# Minibinder design against a Leeuwenhoekiella response regulator receiver domain

The target is a response regulator receiver domain-containing protein from Leeuwenhoekiella, possibly one domain of a longer chain. Receiver domains typically take part in bacterial signalling by accepting a phosphate group.

Target sequence: MEQEVFIIDDDKVICKVHQYLIAHVLKTVTSIFVDAAEALDVIQKNSFSKGYLIYLDINMPELNGWEFIKQLERLKNPERFVIILVTSSVDVADKWKASQFECVKGYVEKPLTKAKLINLNW

The binder is an 84-residue minibinder.

Starting design: MAKKKLSKKDRKKYDKRYKKLIKKLKKLLKKPINDEISDEVLDVLIKLAKVLHKMKNSPEFKENYEEFLKVVDKFQEKLIKAYQ

Backbone model:
């Protein structure tokens, strides 16, 4: 299964820093979206056989990270989505909420670092 | 979230810090890419992101932000080419 890697965060500076980090550490090309609705539109137009690894911020205007995840779960073949939440929230309630979504495989406090990225197992 | 405006002293402080860091980043761009250089670049990028965040409402922000994006894009291109 071919896998796309998305970085979704409304802060473009953060997106660019994380894109460099992921390219440096994981040797992979990523797509940046500062608007989660745009990322969702791209996913909906692509083949249902594509997999996605998504580094996703929670707190975004209009379509937040939680709503984004809920919309992905309504799509065909939702098992193709792997979500790593990358967020400023350290709230236990947010961590618990994240654990309720099967597609969420990681929860990381911003910023992503080399150590945090290497330590993720999904 | 309410945005806090910087004092004139703080604006000069953060603009000066930005200029030091971006100059360092541009010098690194001239070096061959390797793991040590890429780790150093990442450290500088994180520091620049923090300074830009502090400056969001300063008149200097837009120019610095646009410059940062151009330089980061050059590093990204260089890094991806090295993997081909």
């Amino acid at each position: 299964m071919e896998q796309e890697v998305f970085i979704i965060d409304d802060d473009k500076v953060i997106c660019k820093v994380h894109q460099y980090l992921i390219a440096h550490v994981l040797k992979t090309v990523t797509s940046i979206f500062v608007d989660a609705a745009e990322a969702l539109d791209v996913i909906q137009k692509n083949s249902f056989s594509k997999g996605y690894l998504i580094y996703l911020d929670i707190n975004m205007p209009e379509l937040n990270g939680w709503e984004f995840i809920k919309q992905l779960e309504r799509l065909k073949n939702p098992e193709r989505f792997v979500i790593i939440l990358v967020t400023s929230s350290v709230d236990v309630a947010d961590k618990w909420k994240a654990s309720q979504f099967e597609c969420v495989k990681g929860y990381v406090e911003k910023p992503l670092t080399k150590a945090k990225l290497i330590n993720l197992n999904w | 979230m309410a945005k806090k405006k910087l004092s004139k002293k703080d604006r000069k402080k953060y603009d000066k810090r930005y200029k030091k860091l971006i100059k360092k980043l541009k010098k690194l761009l001239k070096k061959p890419i390797n793991d040590e250089i890429s780790d150093e670049v990442l450290d500088v990028l994180i520091k620049l992101a923090k300074v830009l965040h502090k400056m969001k409402n300063s008149p200097e922000f837009k120019e610095n932000y646009e410059e940062f994006l151009k330089v980061v894009d050059k590093f990204q291109e260089k890094l991806i080419k090295a993997y081909q």

The site centres on a target helix running from about Lys12 to His24, flanked by loop residues including Asp11, Lys27 and Pro111 to Thr113, with Lys114 nearby. It mixes greasy patches (Val13, Val17, Tyr20) with positive charge (Lys16, Lys27, Lys114). The starting design meets it with helices 2 and 3. Leu45, Leu52, Tyr65 and Phe68 lie against the greasy part, while Asp39 and Asp73 pair with Lys114 and Lys16. Every structure and effect below comes from computer models, and none has been tested in the laboratory.

Each design is compared with the incumbent, the best design so far.

1. The first design combines I46Y + A49L + F61Y. In helix 2, Ile46 only grazes the target's Val17, and Ala49 makes faint contact with Val13 and Val17; Phe61, in helix 3, has no steady contact. Predicted affinity increases, and the design becomes the incumbent. Tyr46 now reaches Val17, Pro111 and Thr113 and hydrogen-bonds to the backbone of Leu112, while Leu49 covers Val13 and Ile14. Tyr61 adds little. Larger side chains probably fill more of the surface, but the three changes are not separated.

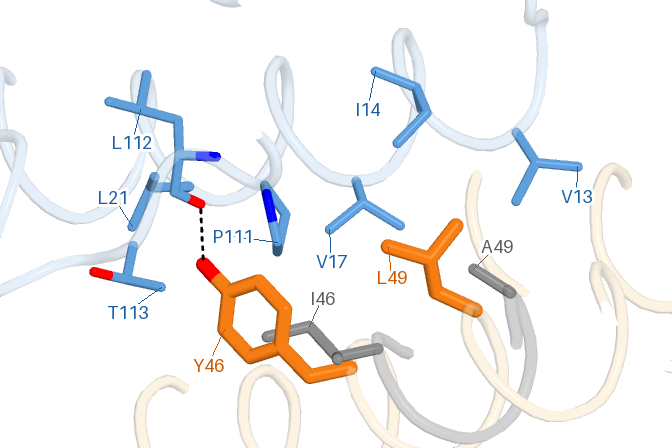
I46Y + A49L beside the target's Val13, Val17, Pro111 and Leu112, with old side chains gray, new ones orange and target residues blue. Throughout, dashed lines are the polar contacts of just the one model drawn; the discussion ignores those that don't recur across predictions.

2. V41I adds one carbon to a helix 2 residue that rests on the target's Tyr20. The change is predicted to be very harmful, and the incumbent stays. Ile41 still touches Tyr20, but nearby Asp35 and Leu42 lose their contact with His24, and Ser38 loses its packing on Tyr20. The extra bulk may disturb these neighbours, though the contacts alone do not account for so large a drop.

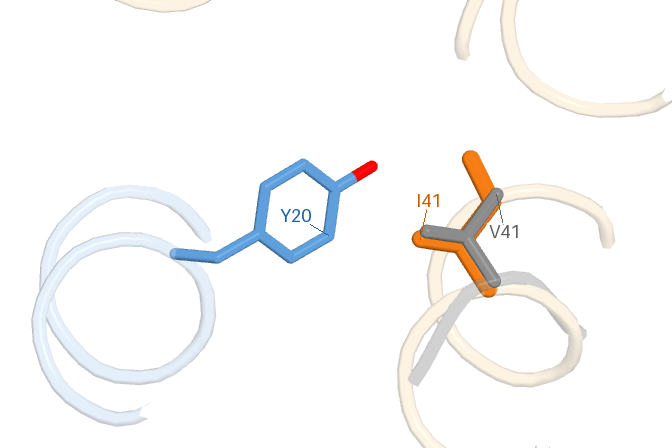
V41I at the target's Tyr20.

3. D35A + V72L + F75V touches both helices. Asp35 packs on the target's His24 and forms a salt bridge with Lys27; Val72 sits on Lys16, and Phe75 on Tyr20. Predicted affinity hardly moves, so the incumbent is kept. Ala35 touches nothing steadily, Leu72 spreads over Val13, Lys16 and Val17, and Val75 stays on Tyr20. The wider reach of Leu72 may offset the loss at position 35, but the combination cannot show this.

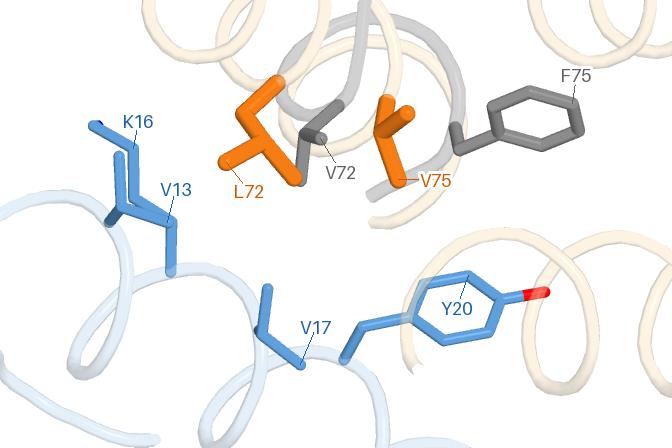
V72L + F75V near the target's Val13, Lys16, Val17 and Tyr20.

4. D39E lengthens an acidic side chain that hydrogen-bonds to the target's His24 and pairs with Lys114. It is predicted to be harmless, with no clear gain, and is not carried forward. Glu39 keeps both interactions and also packs on the two residues. The likely reason is that the negative charge facing Lys114 is preserved.

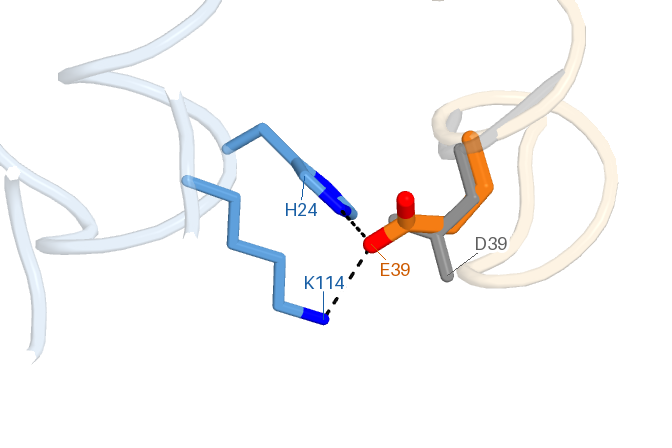
D39E facing the target's His24 and Lys114.

5. S38A removes a hydroxyl from helix 2, where Ser38 hydrogen-bonds to the target's Tyr20 and packs on Tyr20 and His24. Predicted affinity is about level with the incumbent, which remains in place. Ala38 still packs on His24, and its backbone now hydrogen-bonds to Tyr20. That substitute bond may be why losing the hydroxyl costs so little.

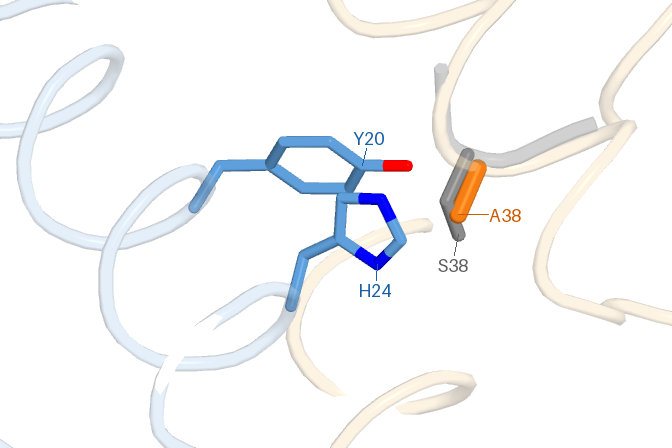
S38A by the target's Tyr20 and His24.

6. F75Y adds a hydroxyl to the helix 3 ring that lies on the target's Tyr20. Predicted affinity decreases, and the incumbent stands. Tyr75 still packs on Tyr20, but Asp35 and Leu42 lose contact with His24. The added polarity may suit this greasy contact poorly; Val75, tried earlier in a combination, brought no clear loss.

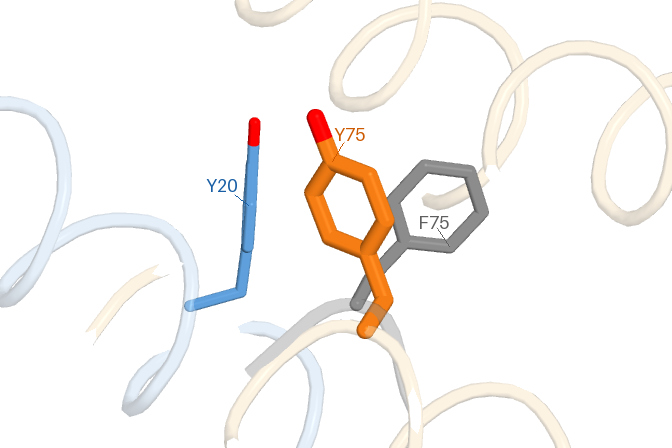
F75Y against the target's Tyr20.

7. F68M swaps an aromatic ring for a flexible, nonpolar chain at a helix 3 position that packs on the target's Val13. The change is predicted to be harmless, neither clearly better nor worse, and the incumbent is retained. Met68 holds the contact with Val13, and Tyr65 gains hydrogen bonds to Asp11 and the backbone of Lys12, although Leu45 loses Tyr20. A greasy side chain seems to be enough here, with or without a ring.

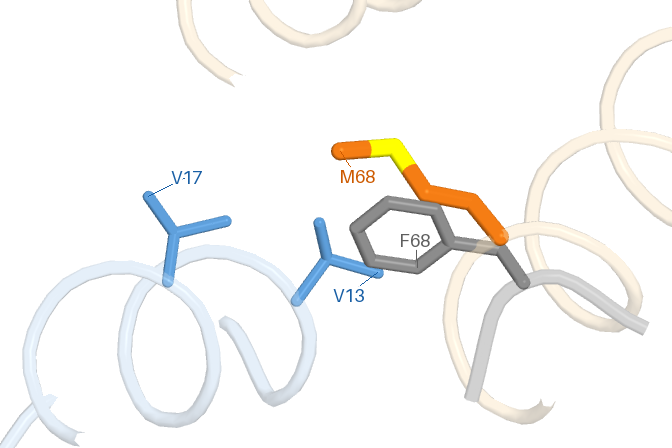
F68M near the target's Val13 and Val17.

8. F68N puts a polar amide at that same position, again replacing the phenylalanine that covers the target's Val13. This time predicted affinity falls steeply, and the change is dropped. Asn68 has no steady contact, and Tyr83 loses its hydrogen bonds to the backbone of Ala23 and His24. Beside Met68, the result suggests that position 68 needs a nonpolar side chain to cover Val13.

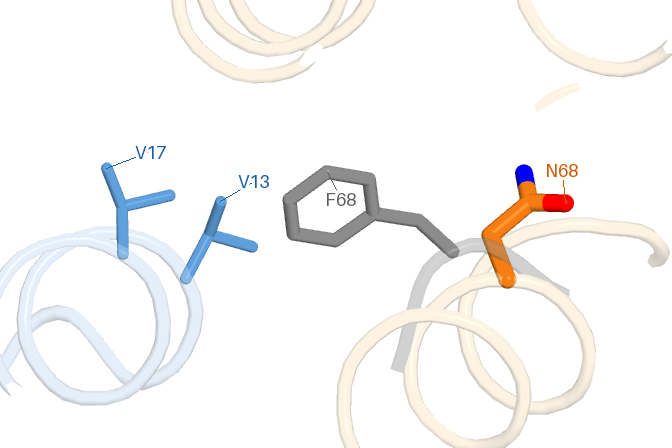
F68N near the target's Val13 and Val17.

9. Y46W + L52F + F68L changes three nonpolar or aromatic residues. Tyr46 covers the target's Val17, Pro111 and Thr113 and bonds to the backbone of Leu112, while Leu52 and Phe68 both pack on Val13. Together they are predicted to be very harmful, so the incumbent is unchanged. Trp46 reaches His18 but gives up the backbone hydrogen bond, Phe52 loses steady contact, and Leu68 stays on Val13. The lost contacts at 46 and 52 are plausible causes, not separable ones.

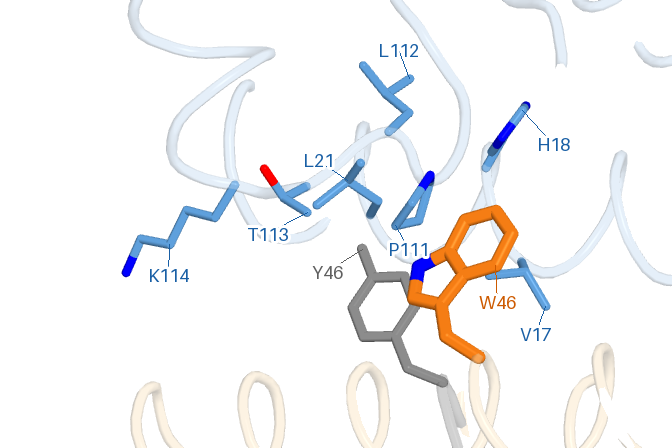
Y46W among the target's Val17, His18, Pro111 and Leu112.

10. L45Q places an amide in the middle of helix 2, where Leu45 packs on the target's Val17 and Tyr20. The predicted loss is large, and the leucine stays. Gln45 keeps Val17 but not Tyr20, and Leu49 shifts from Val13 to Val17. A polar group probably fits this greasy surface badly.

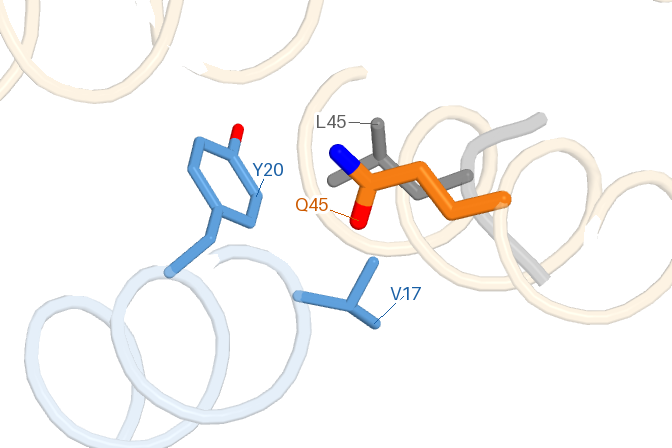
L45Q between the target's Val17 and Tyr20.

11. Y46R + L52A + L79F alters three contact positions: Tyr46 by the target's Val17 and the loop at Pro111, Leu52 on Val13, and Leu79 across Tyr20, Ala23 and His24. Predicted affinity drops sharply, and none of the changes is kept. The model settles on no reliable arrangement of the complex, so there are no new contacts to interpret and no way to say which change matters most.

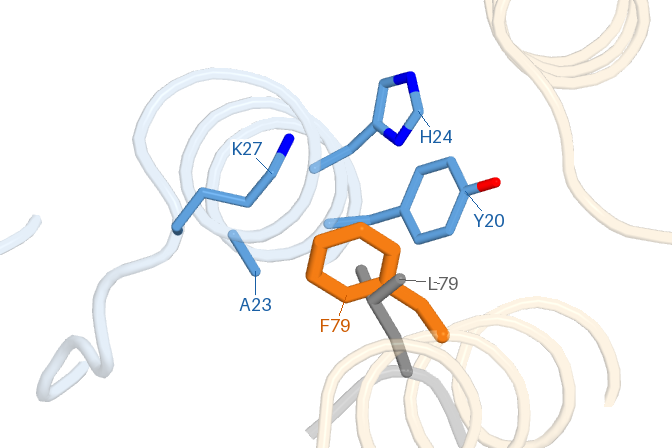
L79F near the target's Tyr20, Ala23, His24 and Lys27.

12. L42V + Y65F + F68K trims Leu42, which packs on the target's Tyr20, Leu21 and His24; removes the hydroxyl of Tyr65, which rests on Val13; and puts a charge in place of Phe68, also on Val13. The set is predicted to be strongly harmful, leaving the incumbent in place. Val42 loses His24, Phe65 keeps Val13, and Lys68 touches nothing steadily. A charged residue facing Val13 is a likely contributor, in line with Asn68, though the trio does not prove it.

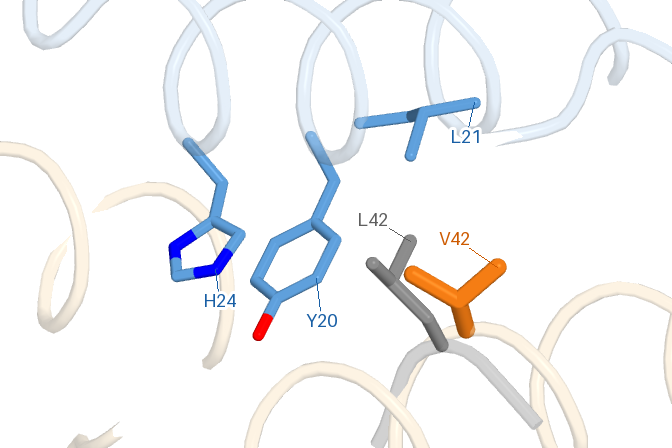
L42V by the target's Tyr20, Leu21 and His24.

13. L45V returns to the leucine on the target's Val17 and Tyr20, this time keeping it nonpolar but making it smaller. Predicted affinity again decreases by a large margin, and the change is rejected. Val45 touches Val17 only, and Tyr83 loses contacts at Ala23. With Gln45 also failing in the model, size and greasiness both appear to matter here.

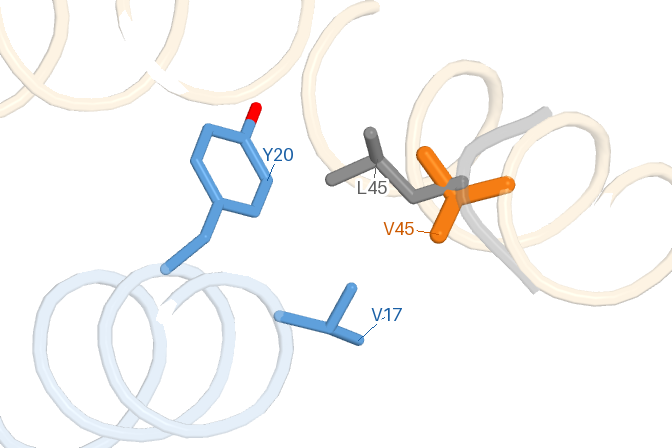
L45V between the target's Val17 and Tyr20.

14. L45F + L52H + Q76E replaces Leu45 (on the target's Val17 and Tyr20), Leu52 (on Val13) and Gln76 (on Gln19). Predicted affinity decreases, though less severely than for either single change at 45, and the incumbent holds. Phe45 keeps both contacts and Glu76 gains a salt bridge with Lys16, but His52 barely meets Asp11, and Tyr83 loses its bonds to the backbone of Ala23 and His24. Losing the greasy cover on Val13 may outweigh the new charge pair; the combination leaves this open.

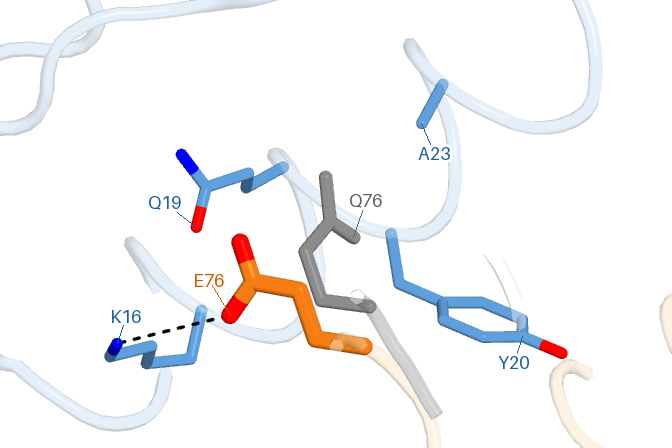
Q76E near the target's Lys16, Gln19, Tyr20 and Ala23.

15. Y83N shortens a residue near the end of helix 3. Tyr83 hydrogen-bonds to the backbone of the target's Ala23 and His24 and packs on Ala23 and Lys27. The change is predicted to be helpful, and this design becomes the incumbent. Asn83 keeps the bond to the backbone of Ala23 and the contact with Lys27, but gives up the rest. Fewer contacts do not explain a gain, so the reason remains unclear.

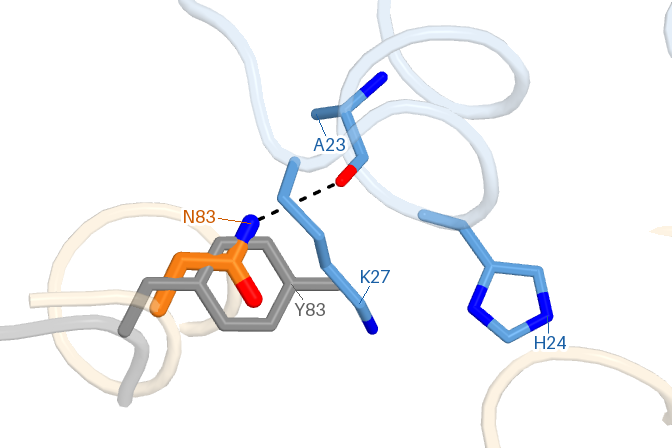
Y83N by the target's Ala23, His24 and Lys27.

16. L79K puts a positive charge where Leu79 packs on the target's Tyr20, Ala23 and His24. Predicted affinity decreases, and the incumbent stays. Lys79 touches only Ala23, while Gln76 and Asn83 lose their backbone hydrogen bonds to Tyr20 and Ala23. A charged side chain is probably a poor replacement for a greasy one on this patch.

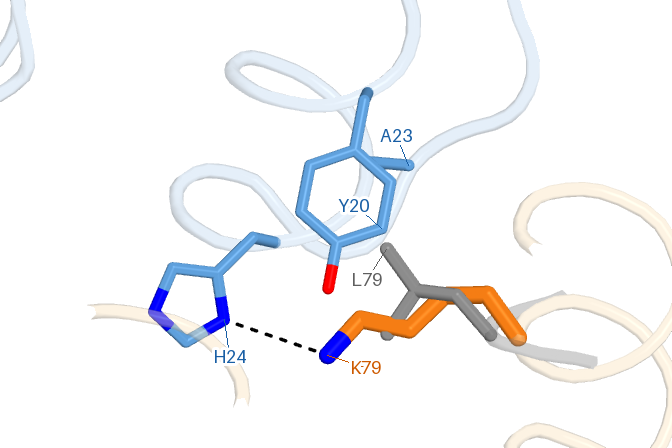
L79K near the target's Tyr20, Ala23 and His24.

17. D35E + L45R + F75Y lengthens the acid at 35, which pairs with the target's Lys27; charges position 45, which packs on Val17 and Tyr20; and adds a hydroxyl at 75, on Tyr20. The predicted loss is severe, and nothing is carried forward. No dependable arrangement emerges from the model. Arg45 is a likely problem, given what Gln45 does, but the changes are not isolated.

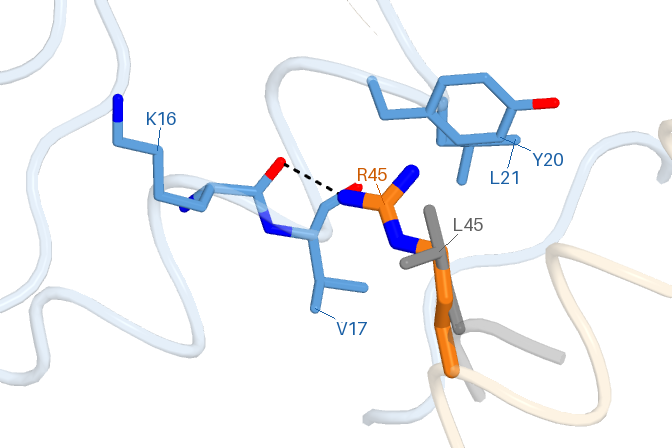
L45R near the target's Lys16, Val17, Tyr20 and Leu21.

18. D39E + Y46H + D73Y affects the salt bridges from Asp39 to the target's Lys114 and from Asp73 to Lys16, along with the contacts of Tyr46 at Val17 and the Leu112 loop. It is predicted to be very harmful, so the incumbent remains. The binder sits in a different pose: Glu39 has no steady contact, His46 only brushes Tyr20, and Tyr73 meets Thr113 and the backbone of Lys114. Since D39E alone is harmless in the model, suspicion falls on the other two changes, without separating them.

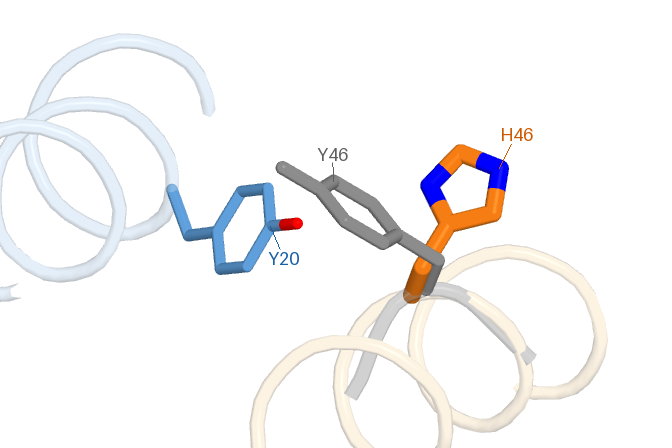
Y46H at the target's Tyr20, with the old binder laid onto the new pose.

19. L79F brings an aromatic ring to the leucine on the target's Tyr20, Ala23 and His24, now as a single change. Predicted affinity is essentially unchanged, and the incumbent is kept. Phe79 stays on Ala23 and reaches Lys27, Thr28 and Val29, but loses Tyr20 and His24. Its new contacts may balance the lost ones; both side chains are nonpolar, unlike Lys79.

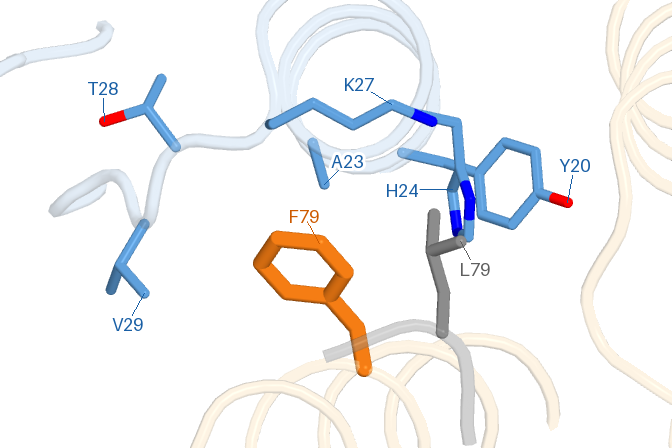
L79F near the target's Ala23, Lys27, Thr28 and Val29.

The best design overall is the one from paragraph 15, which carries I46Y + A49L + F61Y + Y83N.

Final design: MAKKKLSKKDRKKYDKRYKKLIKKLKKLLKKPINDEISDEVLDVLYKLLKVLHKMKNSPEYKENYEEFLKVVDKFQEKLIKANQ

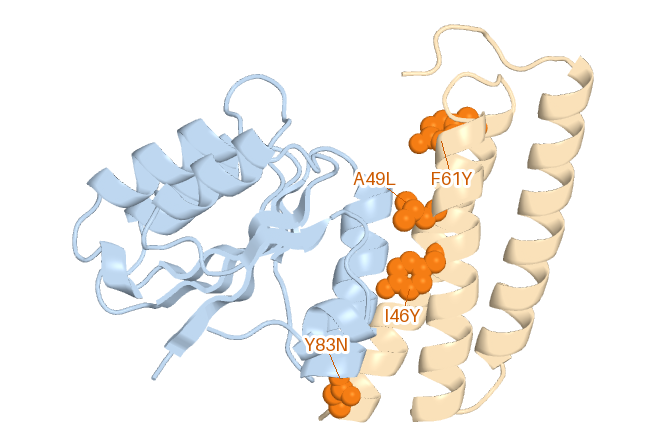
The whole final complex, with the target pale blue, the binder pale orange and the side chains that differ from the start as orange spheres.

What this target wants, according to the predictions, is a greasy core with charges around it. Binder position 45 is the most demanding: leucine, facing the target's Val17 and Tyr20, is favored over both a smaller and a polar replacement. Position 68 needs a nonpolar side chain over Val13; phenylalanine and methionine serve about equally, while asparagine is costly. Position 79 accepts leucine or phenylalanine but not lysine. At 75, phenylalanine is favored over tyrosine, and at 41, valine over isoleucine.

An acid at 39, either aspartate or glutamate, suits Lys114, and Asp73 pairs with Lys16, though its importance is never isolated. Position 38 tolerates losing its hydroxyl. Asparagine is favored over tyrosine at 83, for reasons the contacts do not show.

Some lessons stay tentative. Tyr46 and Leu49 arrive in a helpful set, so neither can claim the gain alone. Every replacement of Tyr46 or Leu52 belongs to a combination that loses predicted affinity, which makes keeping both the cautious choice. Above all, the predictions favor avoiding polar or charged side chains where the binder covers Val13, Val17 and Tyr20.